The starting design is an antibody Fv that lies across a largely helical face of its target, a DUF503 domain-containing protein from Bacillota. Structures and outcomes are computed, not measured: each effect reflects how a structure prediction model scores the interface.

Target sequence: MRVLIIKVYLRAQWVHSLKEKRMIIKSIISRLRNKFNVSVSEIDYQDIHKEMAIGIVAICGTAAIADSTMESIISFIEENTDATITNIECEKEVF

Starting design: VH: EVQLVQSGAEVKKPGSSVKVSCKASGGTFSNYAISWVRQAPGQGLEWMGAIDGDTGTTNYAQKFQGRVTITADESTSTAYMELSSLRSEDTAVYYCARQNEITFALRYWGQGTLVTVSS VL: NFMLTQPHSVSESPGKTVTISCTRSSGSIEDNLVQWYQQRPGSAPTTVIYELNKRPSGVPDRFSGSIDSSSNSASLTISGLKTEDEADYYCQSSDMSKDIVIFGGGTKLTVL

Folding the sequences together gives this model.
């Protein structure tokens, strides 16, 4: 059994206010939670209107499932928002 | 490059059914939904429903519930919309569009398919 | 479900600024993203604004979108109006809890 932990860092360059950023990140978090059955939260940059950081956690039965889950999540984000991924940090903890 | 190509125009009799195809190219089919939108002559845009490219889950506008069936074939990257019990009011241009799964934006549109229902 | 209400038509002179409103009848405009589409006669709609205020490549920066929470509305603003801007404009929002999409009724923009 593995715990998949992903931190995704995003920048929405067209955003001009914290309100606009919060509308975008709320949509990303809601859709990730529905699509992948994962735990998802904003983990940093709550006060920075062009930057977002999202934490994602999933329980995976195998290393192969953890790898494919990570790839699917990243691909989904890239194809469904113009917010740019600026960094990805990933950990897979064995239990 | 994303492209959506629809099947050709159709003429139908009242009470019959029509099935329109929408072949998508570019992008990853399982990462988005295919939406269907119609526009009767001189009228606005009307959302009919969508299908998730990954799960095949459908969602329909209440007005069309029971008459519309949306399906997809992931292996050919093609979505289909079937509308049954046609009436003259169903005469319209039918569009497919790639629905963004995060924003619900319809970024890329097919060329449209004219369906004429004549008595 | 909710409705999006737009004016039936607006008109303005070349070089001026026009604003097209889109008012949501129920639920908060802030809880869902808003898109704007342009449609010329005989053509499929094209996106001019998505993800609140993002412009697709090729859409001039004189097109902009905004949200007004107090009136529960969105607006499309077109500055420096050109005759080529004459078209129908639709707003679109959603109810993400029900996975539904709703269009506004459309606005015919005339450039006099």

Numbering runs sequentially along each chain. Antibody residues are marked heavy or light, and all others belong to the target. At the centre, heavy Ile102 rests against target Ser27, Ile28, Arg31, Phe76 and Asn80. Around it, acidic antibody side chains pair with target Lys19, Lys26, Arg31 and Lys35, while CDR-H1 meets Glu79 and CDR-L2 reaches the loop residues Trp14 and Asp82. Each variant is compared with the template, the best design so far.

The first variant changes heavy aspartate 52 to tryptophan and light leucine 52 to glutamate, and it ranks far worse. In the template, the aspartate forms a salt bridge with target Lys35, and the leucine lies against Glu20 and Met23. The variant cannot be placed reliably, but losing a charge pair and bringing an acid near Glu20 could both hurt.

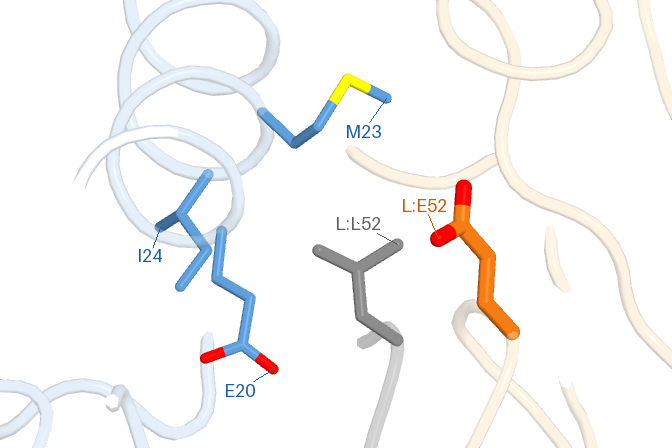
Light leucine 52 to glutamate, with the old side chain gray, the new one orange, and target Glu20, Met23 and Ile24 blue. Each close-up shows one of several predicted models, with close polar atoms joined by dashes; the description keeps to bonds found in a majority of the models.

Changing heavy isoleucine 102 to histidine gives a far poorer predicted binder. No dependable pose emerges. This CDR-H3 position faces the hydrophobic target residues Ile28 and Phe76, where a polar ring is probably a poor substitute for a branched hydrocarbon.

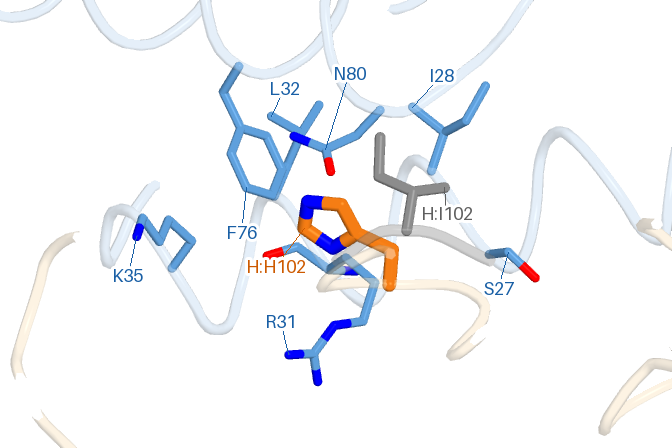
Heavy isoleucine 102 to histidine, laid onto the template pose, near target Ile28, Arg31 and Phe76.

With light glutamate 30 to aspartate and light leucine 52 to alanine, predicted affinity is lower. The shorter CDR-L1 acid keeps its salt bridge to target Lys19, but the alanine in CDR-L2 loses Glu20 and only grazes Met23. Neighbouring light Glu51 also lets go of Trp14. Reduced packing may outweigh the polar contacts gained elsewhere.

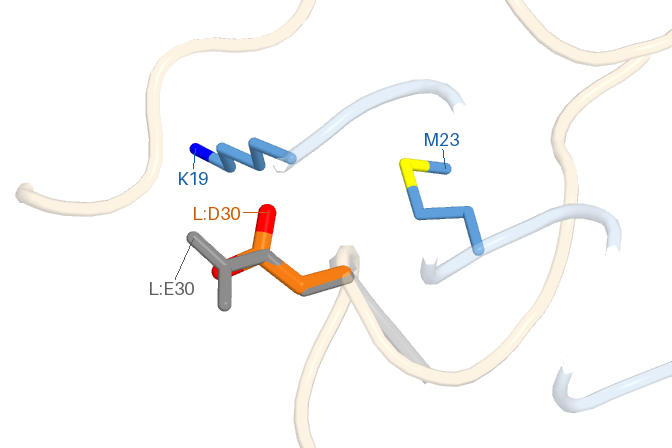
Light glutamate 30 to aspartate, beside target Lys19 and Met23.

The replacement of heavy arginine 98 to lysine leaves the ranking about the same. The arginine, at the base of CDR-H3, donates a hydrogen bond to the backbone of target Glu79, whereas lysine finds no lasting partner. That bond seems dispensable, or is offset by new contacts such as a bridge from heavy Glu101 to target Lys35.

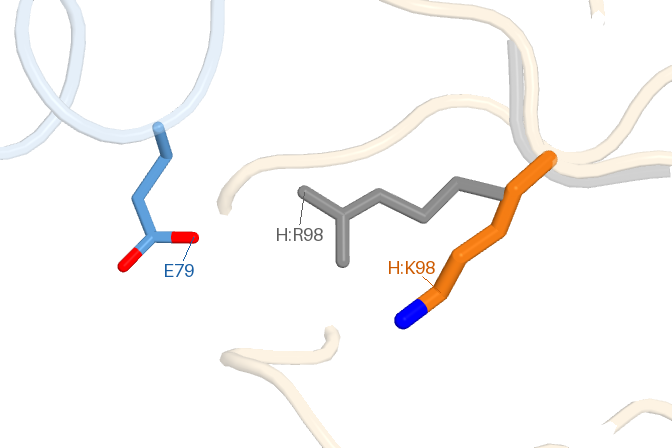
Heavy arginine 98 to lysine, near target Glu79.

A variant combining heavy aspartate 54 to glutamate with heavy asparagine 100 to valine is predicted to bind far more weakly. The aspartate pairs with target Lys35, and the asparagine hydrogen-bonds to the backbone of Asn80. A longer acid or a branch close to the backbone might disturb these loops, but the new pose is too uncertain to tell.

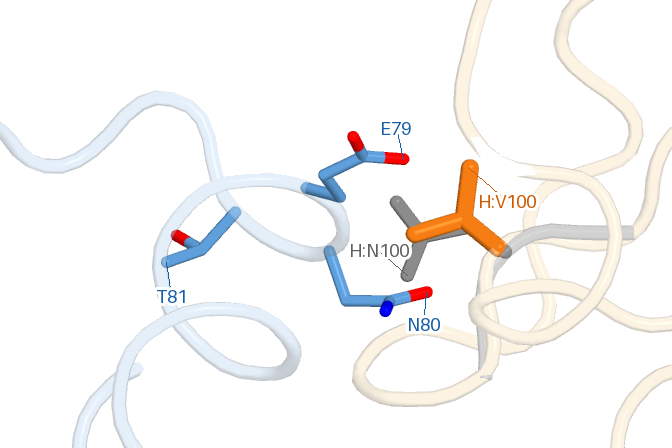
Heavy asparagine 100 to valine, near target Glu79, Asn80 and Thr81.

Heavy isoleucine 102 to leucine, together with heavy phenylalanine 104 to arginine, is inferior by the score. Leucine preserves most of the central packing. The arginine lies against target Arg31 as the ring did, but now puts two positive charges side by side. Repulsion is a plausible cause, although heavy Asp52 also loses its bridge to target Lys35.

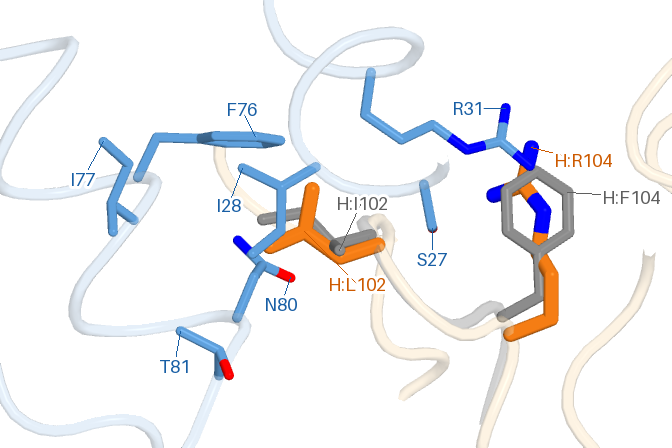
Heavy isoleucine 102 to leucine and phenylalanine 104 to arginine, with target Ile28, Arg31 and Phe76.

Predicted affinity is far lower after changing heavy asparagine 31 to glutamate and light aspartate 31 to tyrosine. The asparagine hydrogen-bonds to target Ser75 and Glu79, and the aspartate pairs with Lys26. Without a trustworthy pose, one can only infer that an acid facing Glu79, the loss of the charge pair, or both are responsible.

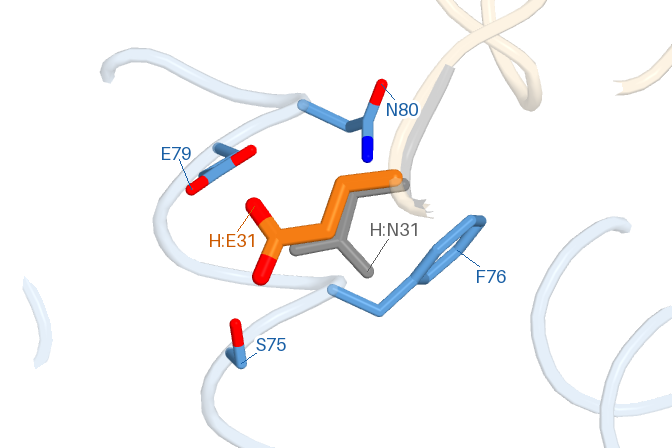
Heavy asparagine 31 to glutamate, laid onto the template pose, near target Ser75, Glu79 and Asn80.

The variant carrying light leucine 52 to histidine and light methionine 96 to arginine ranks far worse. It gives up two nonpolar side chains, the leucine on target Glu20 and Met23 and the CDR-L3 methionine on Ser27. Its placement is unresolved, though arginine may be unwelcome beside a helix bearing Lys26 and Arg31.

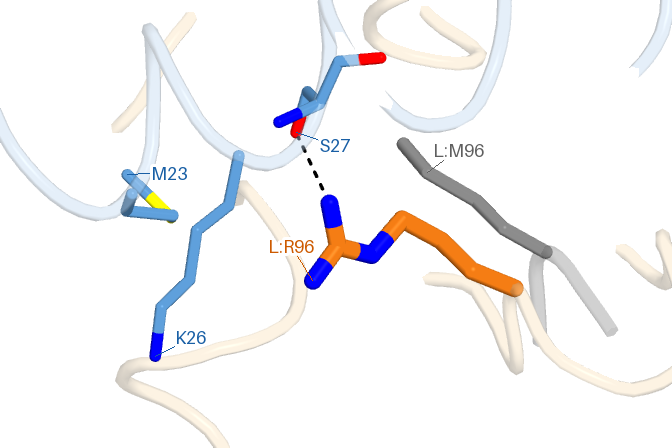
Light methionine 96 to arginine, near target Met23, Lys26 and Ser27.

Changing heavy glycine 27 to histidine makes little difference to predicted affinity. The glycine only brushes target Glu79, and histidine makes no persistent contact. Within CDR-H1, heavy Tyr32 takes over hydrogen bonding to Glu79 from heavy Thr28, apparently an even trade.

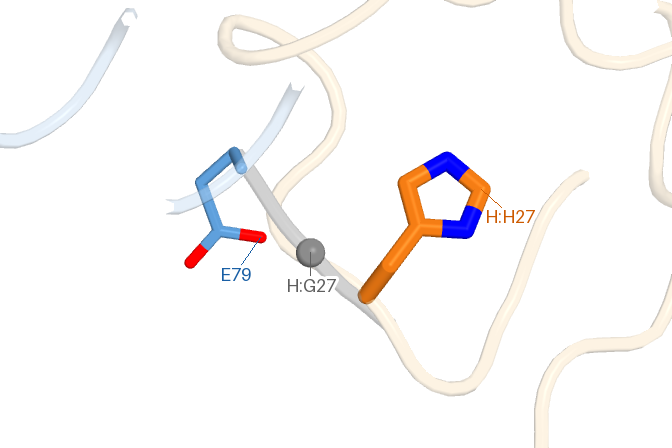
Heavy glycine 27 to histidine, near target Glu79.

Heavy aspartate 52 to glutamate with light leucine 33 to threonine yields a far poorer predicted binder. In the template, the acid pairs with target Lys35 and the leucine covers Met23 and Ile24. The model settles on no convincing arrangement; small, polar threonine may cover that hydrophobic patch badly, and the longer acid may also fit less well.

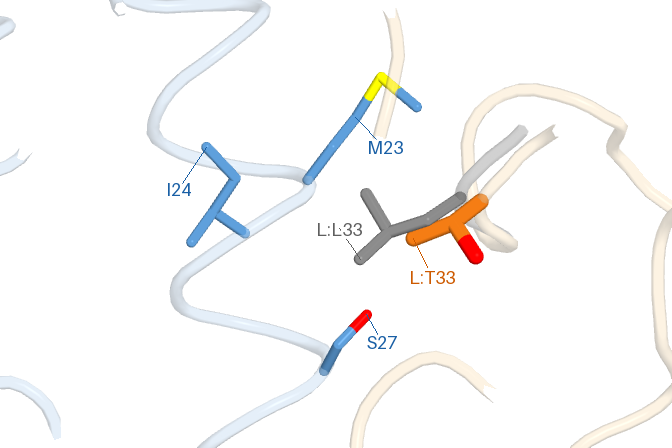
Light leucine 33 to threonine, near target Met23, Ile24 and Ser27.

Changing light lysine 54 to asparagine gives a better predicted binder. The lysine in CDR-L2 rests against target Trp14 and Asp82 without forming a salt bridge. Asparagine keeps the Trp14 contact and adds a hydrogen bond to Asp82, suggesting that a well-placed amide can serve better than a flexible opposite charge. This variant becomes the template.

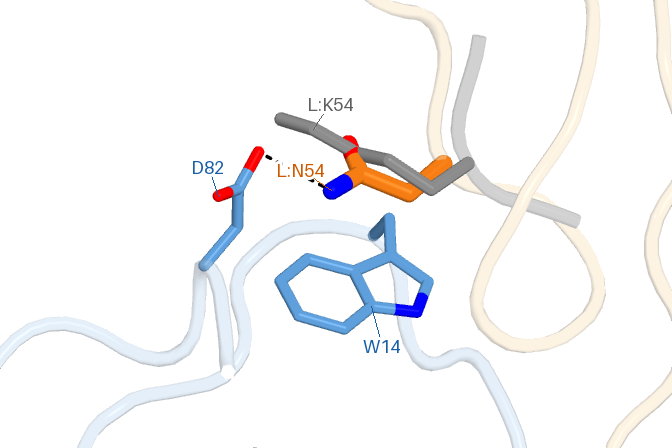
Light lysine 54 to asparagine, beside target Trp14 and Asp82.

With heavy asparagine 100 to leucine and light glutamate 30 to aspartate, predicted affinity is far higher. Leucine gives up the hydrogen bond to target Asn80 but still lies against it, while aspartate keeps the Lys19 bridge and leaves Met23. Elsewhere, heavy Asp52 and heavy Glu101 gain bridges to target Lys35, and heavy Arg98 gains one to Glu79, so the loops may sit more favorably. Neither replacement is tested alone, and both pass into the template.

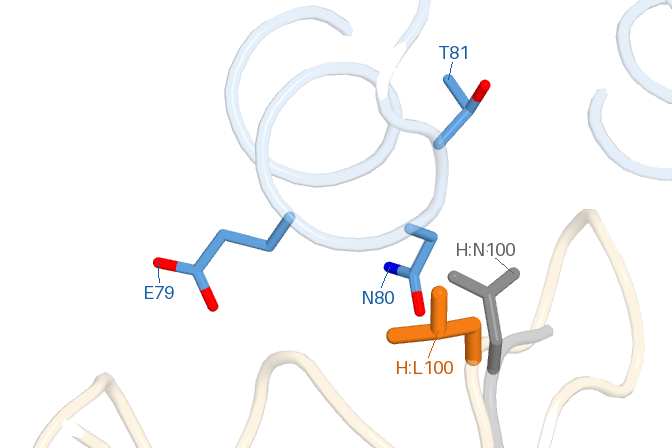
Heavy asparagine 100 to leucine, near target Glu79, Asn80 and Thr81.

A variant combining heavy glutamate 101 to leucine with heavy threonine 103 to serine is predicted to bind more tightly. Leucine forfeits the bridge to target Lys35 but retains backbone hydrogen bonds to Arg31 and Asn80 and contact with Phe76, whose ring may prefer a nonpolar neighbour. Serine loses the threonine's packing against Thr81, while CDR-H1 regains hydrogen bonds to Glu79 and Lys35. The gain belongs to the pair, and both are carried forward.

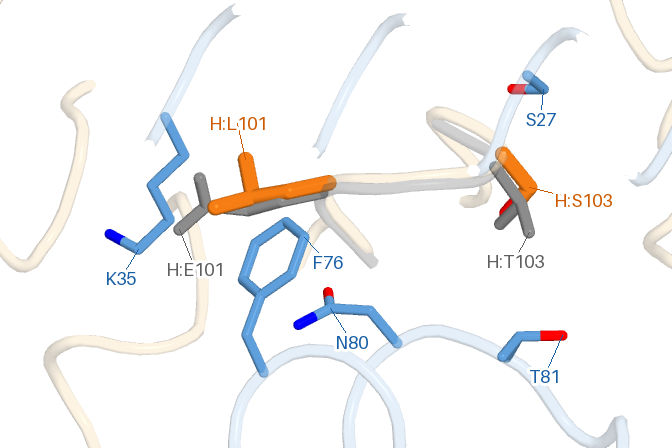
Heavy glutamate 101 to leucine and threonine 103 to serine, with target Lys35, Phe76, Asn80 and Thr81.

Heavy threonine 28 to isoleucine, together with heavy isoleucine 102 to phenylalanine, ranks worse. The first replacement exchanges a side-chain hydrogen bond to target Glu79 for packing. The second extends the central contacts to Leu32 and Ile77. Touching more residues need not mean fitting better: the ring may crowd the site, or the lost bond may matter.

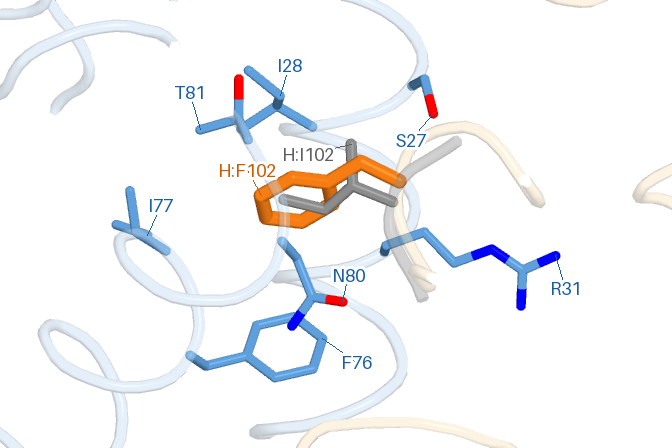
Heavy isoleucine 102 to phenylalanine, among target Ile28, Arg31, Phe76 and Ile77.

Predicted affinity is lower after changing heavy leucine 101 to aspartate and light asparagine 32 to serine. The aspartate gains a salt bridge to target Arg31 but returns a charge to the vicinity of Phe76, and CDR-H1 loses its recovered hydrogen bonds. Serine, like the asparagine, hardly reaches Met23. This again hints that leucine suits heavy position 101 better than an acid.

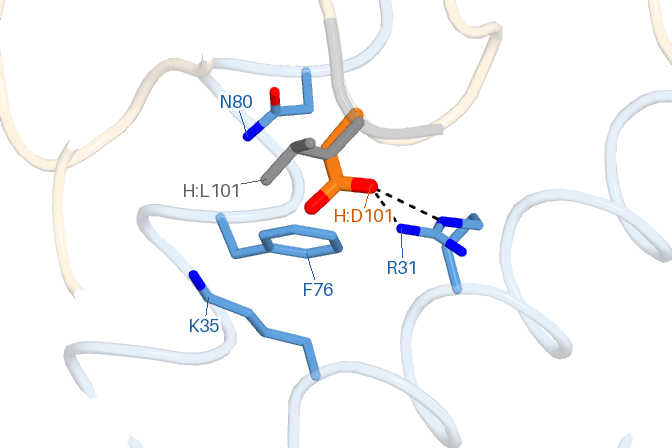
Heavy leucine 101 to aspartate, near target Arg31, Lys35, Phe76 and Asn80.

The variant with heavy aspartate 54 to serine and light leucine 52 to alanine is far inferior by the score. The CDR-H2 salt bridge to target Lys35 becomes a simple hydrogen bond, and alanine touches Glu20 and Ile24 but loses Met23. Both charge pairing and nonpolar cover probably suffer.

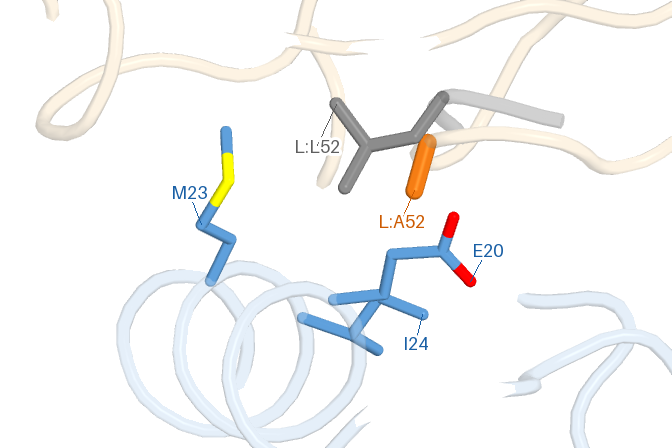
Light leucine 52 to alanine, near target Glu20, Met23 and Ile24.

Changing heavy serine 30 to threonine leaves predicted affinity essentially level, and the template stands. Either residue hydrogen-bonds to target Lys35 through its own backbone, which likely explains why the added methyl group matters so little.

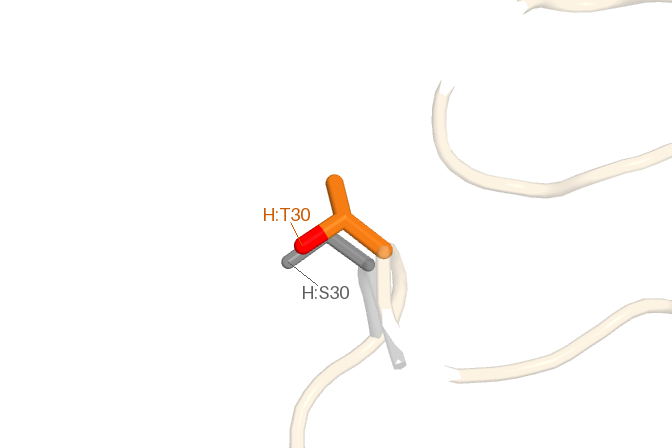
Heavy serine 30 to threonine, with no target residue close enough to be drawn.

Heavy asparagine 31 to tryptophan with heavy phenylalanine 104 to glutamate ranks about even with the template and is not adopted. Tryptophan loses the hydrogen bond to target Glu79 but spreads over a wider surface that includes Lys35, Phe36 and Phe76. Glutamate replaces ring packing against Arg31 with a salt bridge. The contacts do not explain why these additions bring no gain.

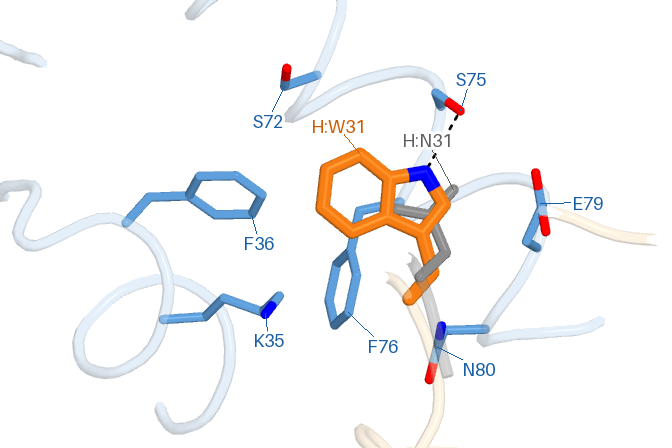
Heavy asparagine 31 to tryptophan, near target Lys35, Phe36, Ser75, Phe76 and Glu79.

The best design overall carries light lysine 54 to asparagine, light glutamate 30 to aspartate, heavy asparagine 100 to leucine, heavy glutamate 101 to leucine and heavy threonine 103 to serine. It is a far better predicted binder than the starting design, and its interface is modelled with confidence.

Final design: VH: EVQLVQSGAEVKKPGSSVKVSCKASGGTFSNYAISWVRQAPGQGLEWMGAIDGDTGTTNYAQKFQGRVTITADESTSTAYMELSSLRSEDTAVYYCARQLLISFALRYWGQGTLVTVSS VL: NFMLTQPHSVSESPGKTVTISCTRSSGSIDDNLVQWYQQRPGSAPTTVIYELNNRPSGVPDRFSGSIDSSSNSASLTISGLKTEDEADYYCQSSDMSKDIVIFGGGTKLTVL

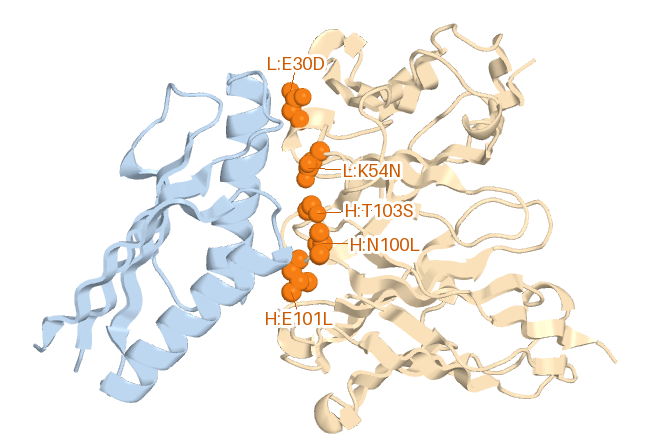
The final complex, with the target pale blue, the binder pale orange and side chains that differ from the start as orange spheres.

For this target, the predictions favor a nonpolar centre surrounded by acids and hydrogen-bonding groups. The centre has isoleucine at heavy 102 against target Ile28 and Phe76, with leucines at heavy 100 and 101, while leucines at light 33 and 52 cover the Met23 patch. Aspartates at heavy 54 and light 30, 31 and 99 answer target Lys35, Lys19, Lys26 and Arg31 respectively, and a short amide at light 54 suits Trp14 and Asp82.

The clearest thing to avoid is histidine at heavy 102. Paired replacements argue, less directly, against phenylalanine there, an acid at heavy 101, smaller or polar residues at light 33 and 52, added positive charge near target Lys26 and Arg31, and changes to the aspartates facing Lys35.